Mutations in a nanobody designed against a CHC2-type zinc finger domain-containing protein

The starting design was a 120-residue nanobody modelled against a CHC2-type zinc finger domain-containing protein from unclassified Candidatus Peregrinibacteria, possibly a single domain of that protein. All structures, and the effect of every mutation, were computed rather than measured.

Target: MRTDFARLRQIPILSVAEALGMPLVKLGGRNWAMKSPERPREASSLVLDMKTNTWRRWSGKTQNGVDHGSTIDLVIHIRECSLQQATEFLTSRFI

Starting design: QVQLQESGGGLVQAGGSLRLSCAASGSSFSDYYMGWYRQAPGKQRELVAHSITESYTGYADSVKGRFTISRDNAKNTVYLQMNSLKPEDTAVYYCNAIRPEGGGGYRRYWGQGTQVTVSS

Residues are numbered sequentially along each chain, without an antibody numbering scheme. The nanobody lay across the target's strands and neighboring loops. Binder Y33, H50, I52 and I98 surrounded target W58, and Y33 also hydrogen-bonded to target N31 and D49. In CDR1, D31 formed salt bridges with target R30 and K51; in CDR2, Y56 reached target L27, A43 and S44; and in CDR3, P100 and Y106 rested on target T52 and H68, respectively. Each design was compared with the reference, the best sequence up to that point, beginning with this one.

1. G103P replaced a CDR3 glycine that grazed target R9 and S70. The design ranked far lower and had no reliable pose. Proline restricts the backbone, and this glycine-rich loop may need a conformation that proline cannot adopt.

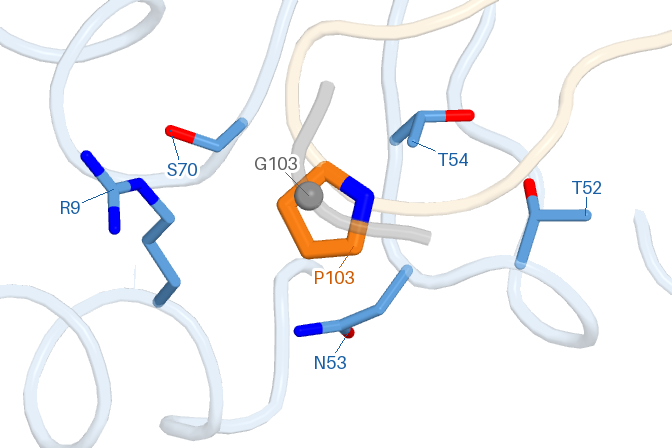
G103P near target R9, T52 and S70, with the old side chain in gray, the new one in orange and target residues in blue. These views use one predicted model apiece and draw its polar contacts as dashes; the discussion ignores those that don't recur across predictions.

2. I98V shortened a CDR3 side chain that lay against target W58. The calculation disfavored it, and the binder could not be placed with confidence. Valine is one methyl group smaller and may have left a gap at the interface.

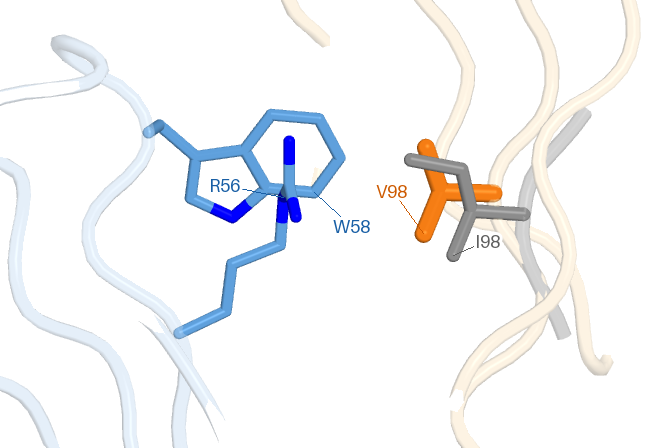
I98V beside target R56 and W58.

3. Y106N changed the CDR3 tyrosine resting on target H68. It was predicted to destabilize the complex, and no dependable pose emerged. A small amide probably cannot cover the histidine ring as an aromatic side chain does.

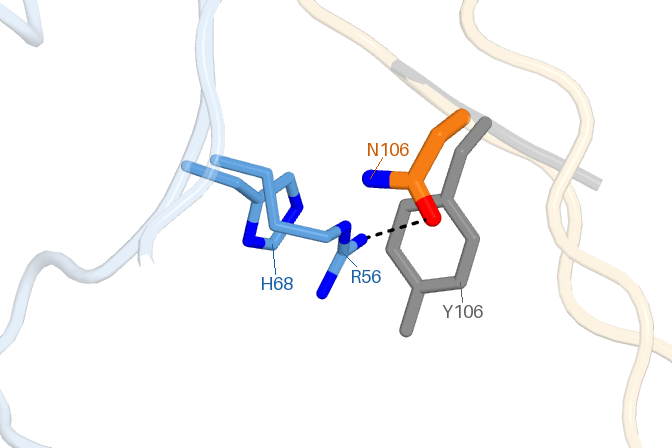
Y106N beside target R56 and H68.

4. I98L+Y106P altered the CDR3 residues contacting target W58 and H68, respectively. The pair ranked far lower, with an uncertain pose. Proline removes both the aromatic ring and a backbone NH, a plausible cost, but the two mutations were not separated.

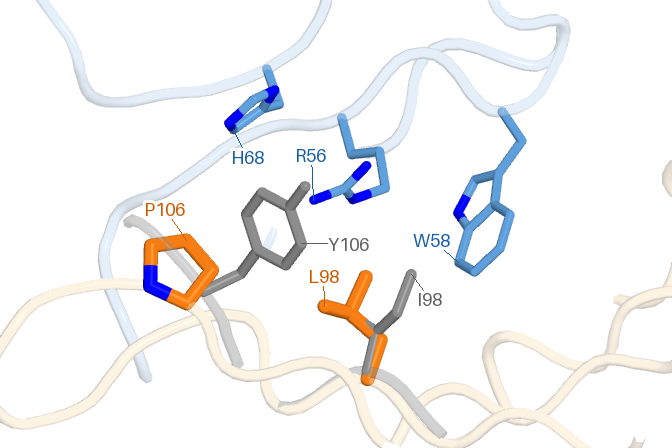
I98L+Y106P, superposed on the reference pose, with target R56, W58 and H68.

5. I98W exchanged the isoleucine next to target W58 for the largest aromatic residue. The calculation strongly disfavored it and did not settle on a pose. An indole may be too bulky for the space beside the target's own tryptophan.

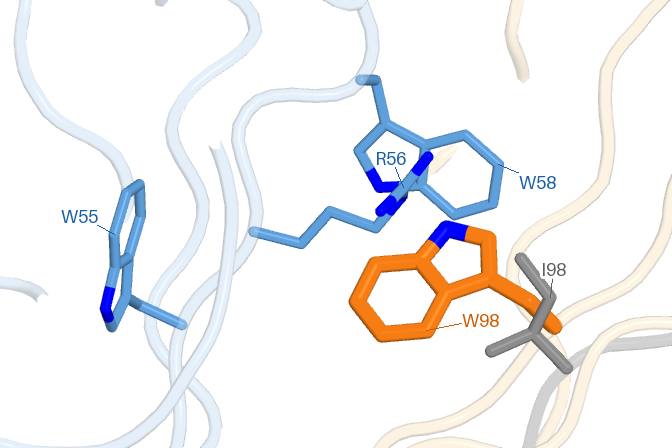
I98W among target W55, R56 and W58.

6. S30R+G103A changed a CDR1 serine at the edge of target R30 and the CDR3 glycine near target R9 and S70. The design ranked lower and lacked a reliable pose. Repulsion between arginines or reduced loop flexibility could each have contributed.

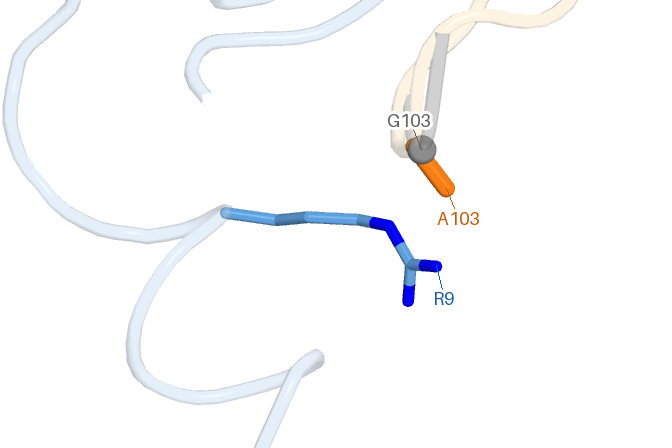
G103A near target R9.

7. P100N+G104D replaced the CDR3 proline on target T52 and a glycine that skimmed target T54, H68, G69 and S70. A large destabilization was predicted, and the placement was uncertain. Losing the proline's nonpolar ring may have mattered, as may adding a charged side chain where the loop passed close to the target.

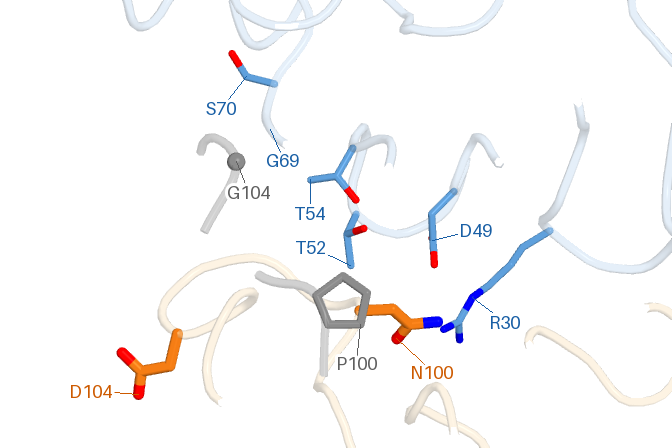
P100N+G104D, superposed on the reference pose, with target T52, T54, G69 and S70.

8. I98K put a positive charge in place of the isoleucine contacting target W58. It ranked far lower, without a dependable pose. The lysine would probably be partly buried and close to target R56, which carries the same charge.

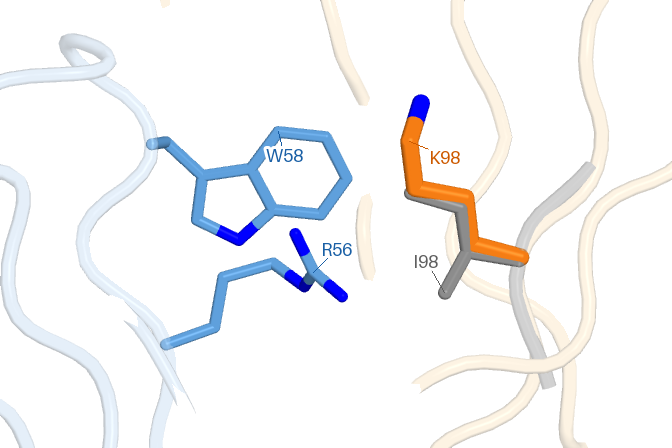
I98K, superposed on the reference pose, with target R56 and W58.

9. Y33N+I98L changed two neighbors of target W58, of which the CDR1 tyrosine also hydrogen-bonded to target N31 and D49. The design was strongly disfavored and could not be placed reliably. Asparagine is probably too short to reach the tyrosine's partners, although its effect was not isolated.

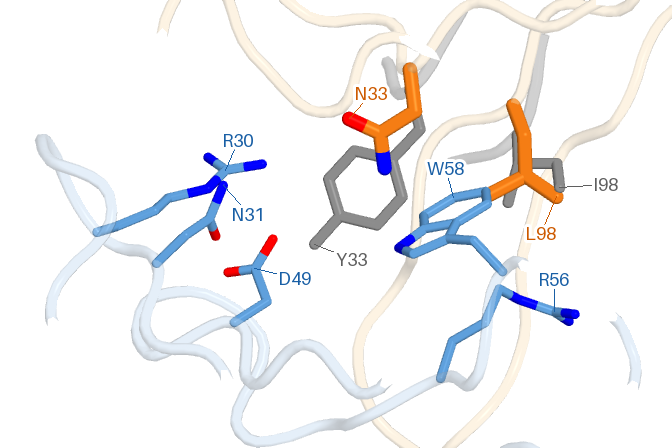
Y33N+I98L with target N31, D49, R56 and W58.

10. Y33H+E101Q altered the same tyrosine, which bridged target N31, D49 and W58, and a CDR3 glutamate in marginal contact with target T52 and T54. The design ranked lower, and its pose was uncertain. Histidine keeps a ring but lacks the reach of the tyrosine hydroxyl; removing the glutamate's charge may also have counted.

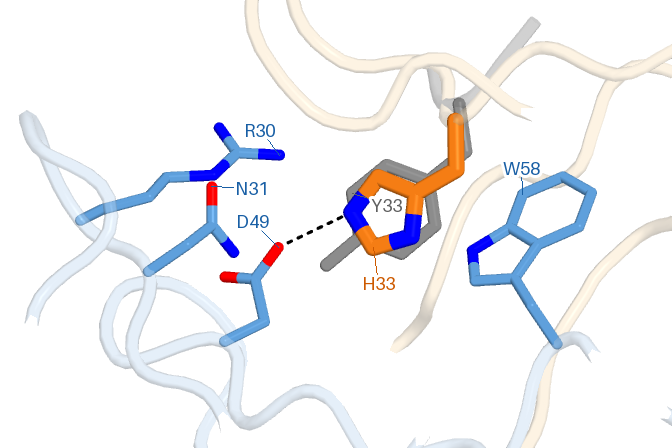
Y33H with target N31, D49 and W58.

11. I52N replaced a CDR2 isoleucine that lay against target W58. It was predicted to destabilize the complex greatly, and no reliable pose was found. Since asparagine is similar in size, the likely cause was its polarity next to the nonpolar indole face.

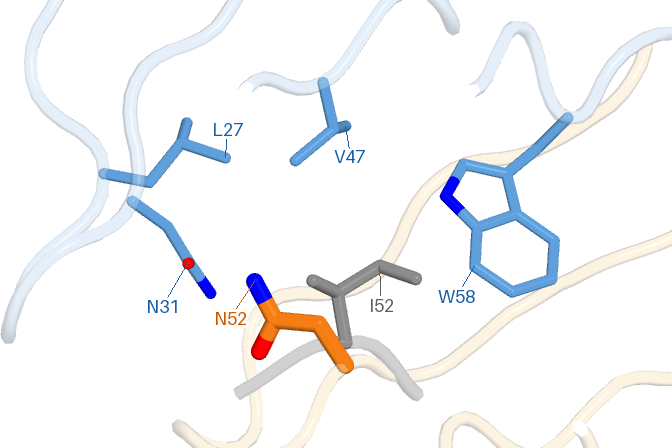
I52N among target L27, N31, V47 and W58.

12. I52E placed an acid at the same contact with target W58. This design also ranked far lower and had no settled pose. Shielding a carboxylate from water is costly, and the two results together suggest that the site needs a hydrophobic side chain.

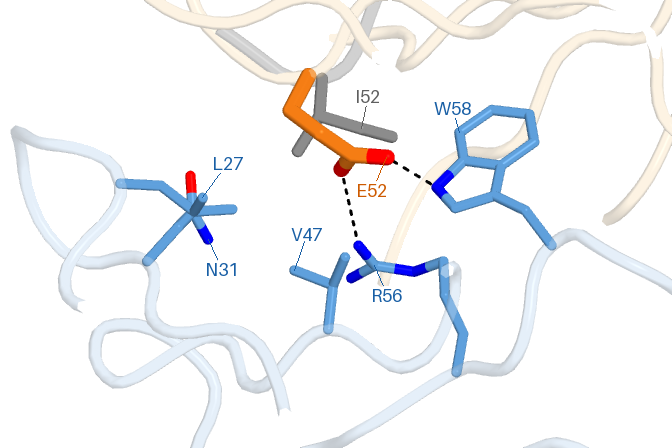
I52E among target L27, V47, R56 and W58.

13. T53W+G104R enlarged a CDR2 threonine that brushed target L27 and N31 and the CDR3 glycine near target T54, H68, G69 and S70. The calculation strongly disfavored the pair and left the pose uncertain. Either large side chain could have crowded the edge of the interface.

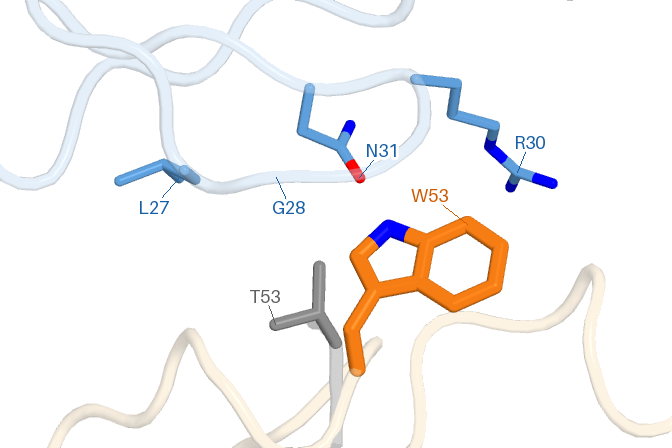
T53W, superposed on the reference pose, with target L27, G28, R30 and N31.

14. H50Y changed the CDR2 histidine lying against target W58. The design ranked far higher and became the reference. Y50 kept that contact, and binder I52 now also packed against target N31 and V47. The larger, less polar ring probably covered the tryptophan better and helped seat CDR2 on the adjacent strands.

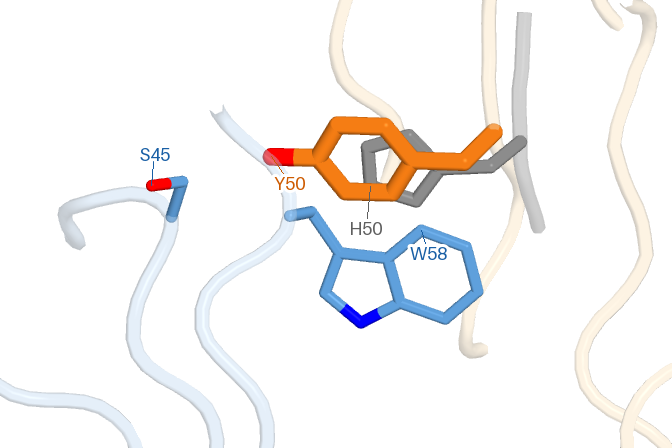
H50Y beside target S45 and W58.

15. I52L+G102I changed the CDR2 isoleucine contacting target N31, V47 and W58 and a CDR3 glycine that grazed target T52. The pair was predicted to stabilize the complex and was carried forward. L52 retained the isoleucine's partners, and I102 packed against target T52. Binder D31 lost its backbone hydrogen bond to target R30, and binder Y56 lost its contacts with target A43 and S44. Added nonpolar contact may have outweighed these losses, but neither mutation can be credited alone.

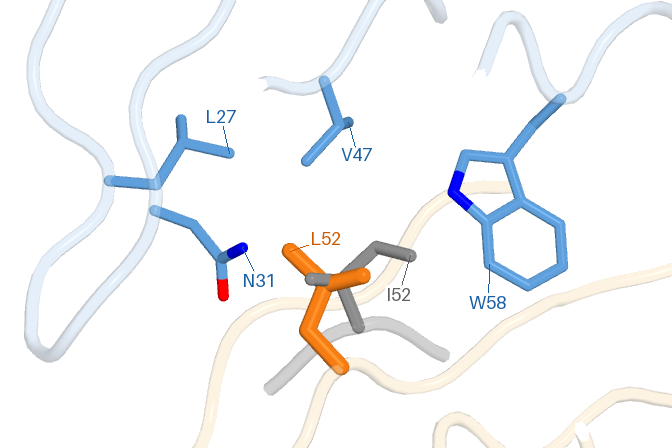
I52L among target L27, N31, V47 and W58.

16. S55G+I98L changed a CDR2 serine with no persistent target contact and the CDR3 isoleucine, which in this reference touched target R56 and W58. The calculation favored the design, making it the new reference. L98 contacted only target R56, and G55 stayed clear of the target. Binder E54 came to rest on target G29, while binder Y33 no longer packed against target D49. Glycine may have eased the CDR2 turn, though the contributions were not separated. Leucine's acceptance here suggests that the accompanying mutations, or the earlier background, accounted for designs 4 and 9.

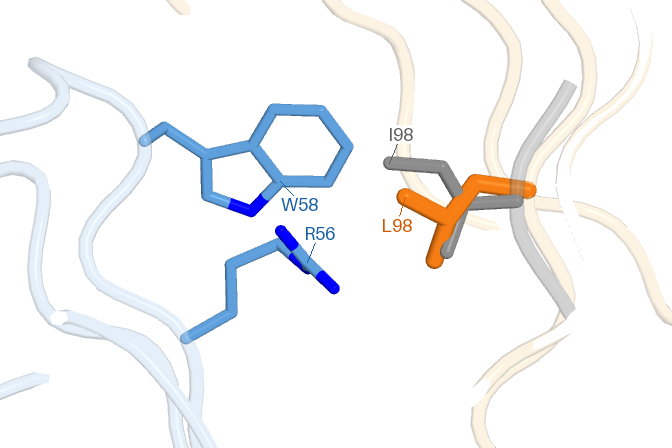
I98L beside target R56 and W58.

17. L98Y+G104L enlarged the leucine on target R56 and the glycine skimming target T54, H68, G69 and S70. The design ranked far lower. Y98 touched target R56 and W58, whereas L104 found no stable partner. New hydrogen bonds linked binder Y33 to target R30 and binder Y37 to target R56 and W58, but binder D31 lost its salt bridge to target K51 and binder L52 left target V47. The added bulk may have shifted the binder; the contacts alone do not explain so large a drop.

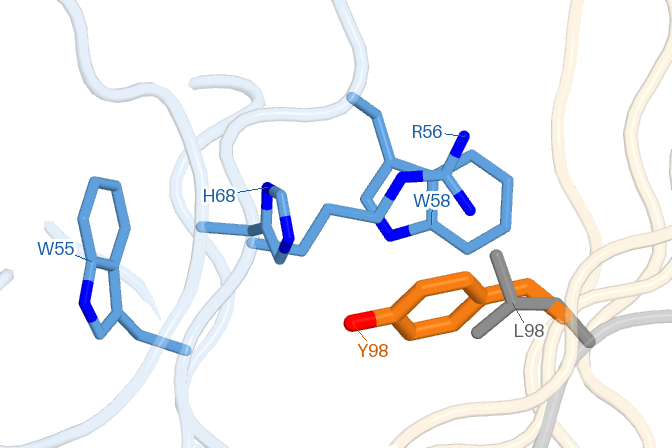
L98Y among target W55, R56, W58 and H68.

18. G104R changed only the CDR3 glycine near target T54, H68, G69 and S70. It was predicted to destabilize the complex. R104 lay against target R9, bringing like charges together. Binder G103 gained a backbone hydrogen bond with target T52, but the contacts of binder D31, L52 and I102 with target K51, V47 and T52, respectively, were lost. Repulsion may have contributed, but every design with a side chain here ranked lower regardless of charge, suggesting a need for glycine's small size or flexibility.

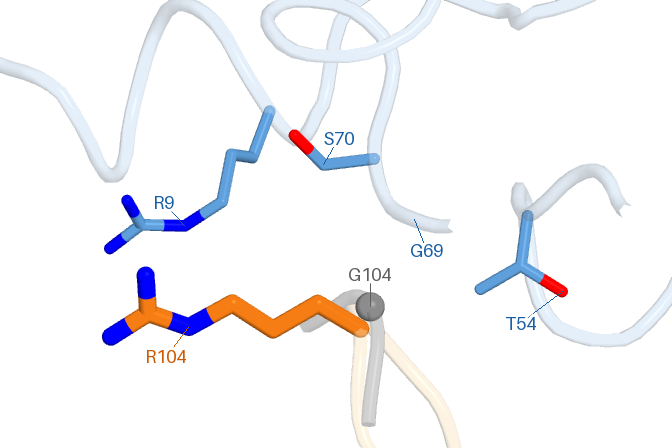
G104R with target R9, T54, G69 and S70.

The best design overall was design 16, carrying H50Y+I52L+S55G+I98L+G102I. It ranked far higher than the starting design, and its interface was predicted with confidence.

Final design: QVQLQESGGGLVQAGGSLRLSCAASGSSFSDYYMGWYRQAPGKQRELVAYSLTEGYTGYADSVKGRFTISRDNAKNTVYLQMNSLKPEDTAVYYCNALRPEIGGGYRRYWGQGTQVTVSS

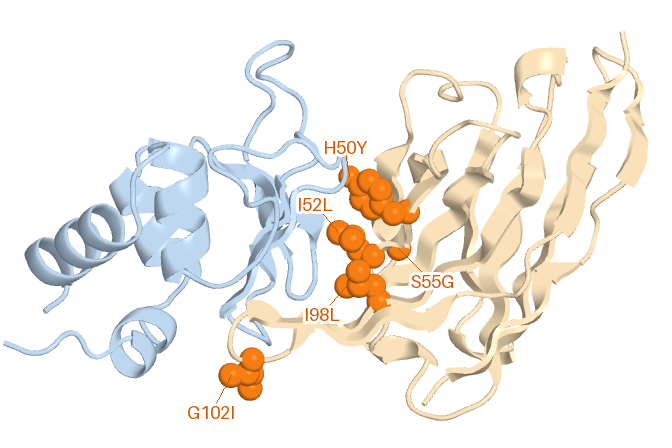
The final complex, with the target in pale blue, the binder in pale orange and side chains that differ from the start as orange spheres.

Against this target, the predictions favored above all an aromatic and aliphatic enclosure for target W58, supplied by binder Y33, framework L47, Y50 and L52. Tyrosine at binder position 50 was the one improvement isolated by a single mutation. Position 52 suited leucine or isoleucine, which also reached target N31 and V47, and position 98 suited the same medium-sized aliphatic residues, beside target R56. Around this core, the higher-ranked designs kept Y33 for its hydrogen bonds to target N31 and D49, and Y106 on target H68. The final design also paired binder D31 with target K51 and covered target T52 with binder P100 and I102.

The calculation disfavored polar or charged residues at binder position 52, smaller, aromatic or positively charged residues at 98, and replacement of Y33, P100, Y106 or the glycines at 103 and 104, although several of these changes were tested only in pairs. Added positive charge also appeared to be a poor match for this arginine-rich surface, where binder K64 and R108 already lay near target R39 and R56.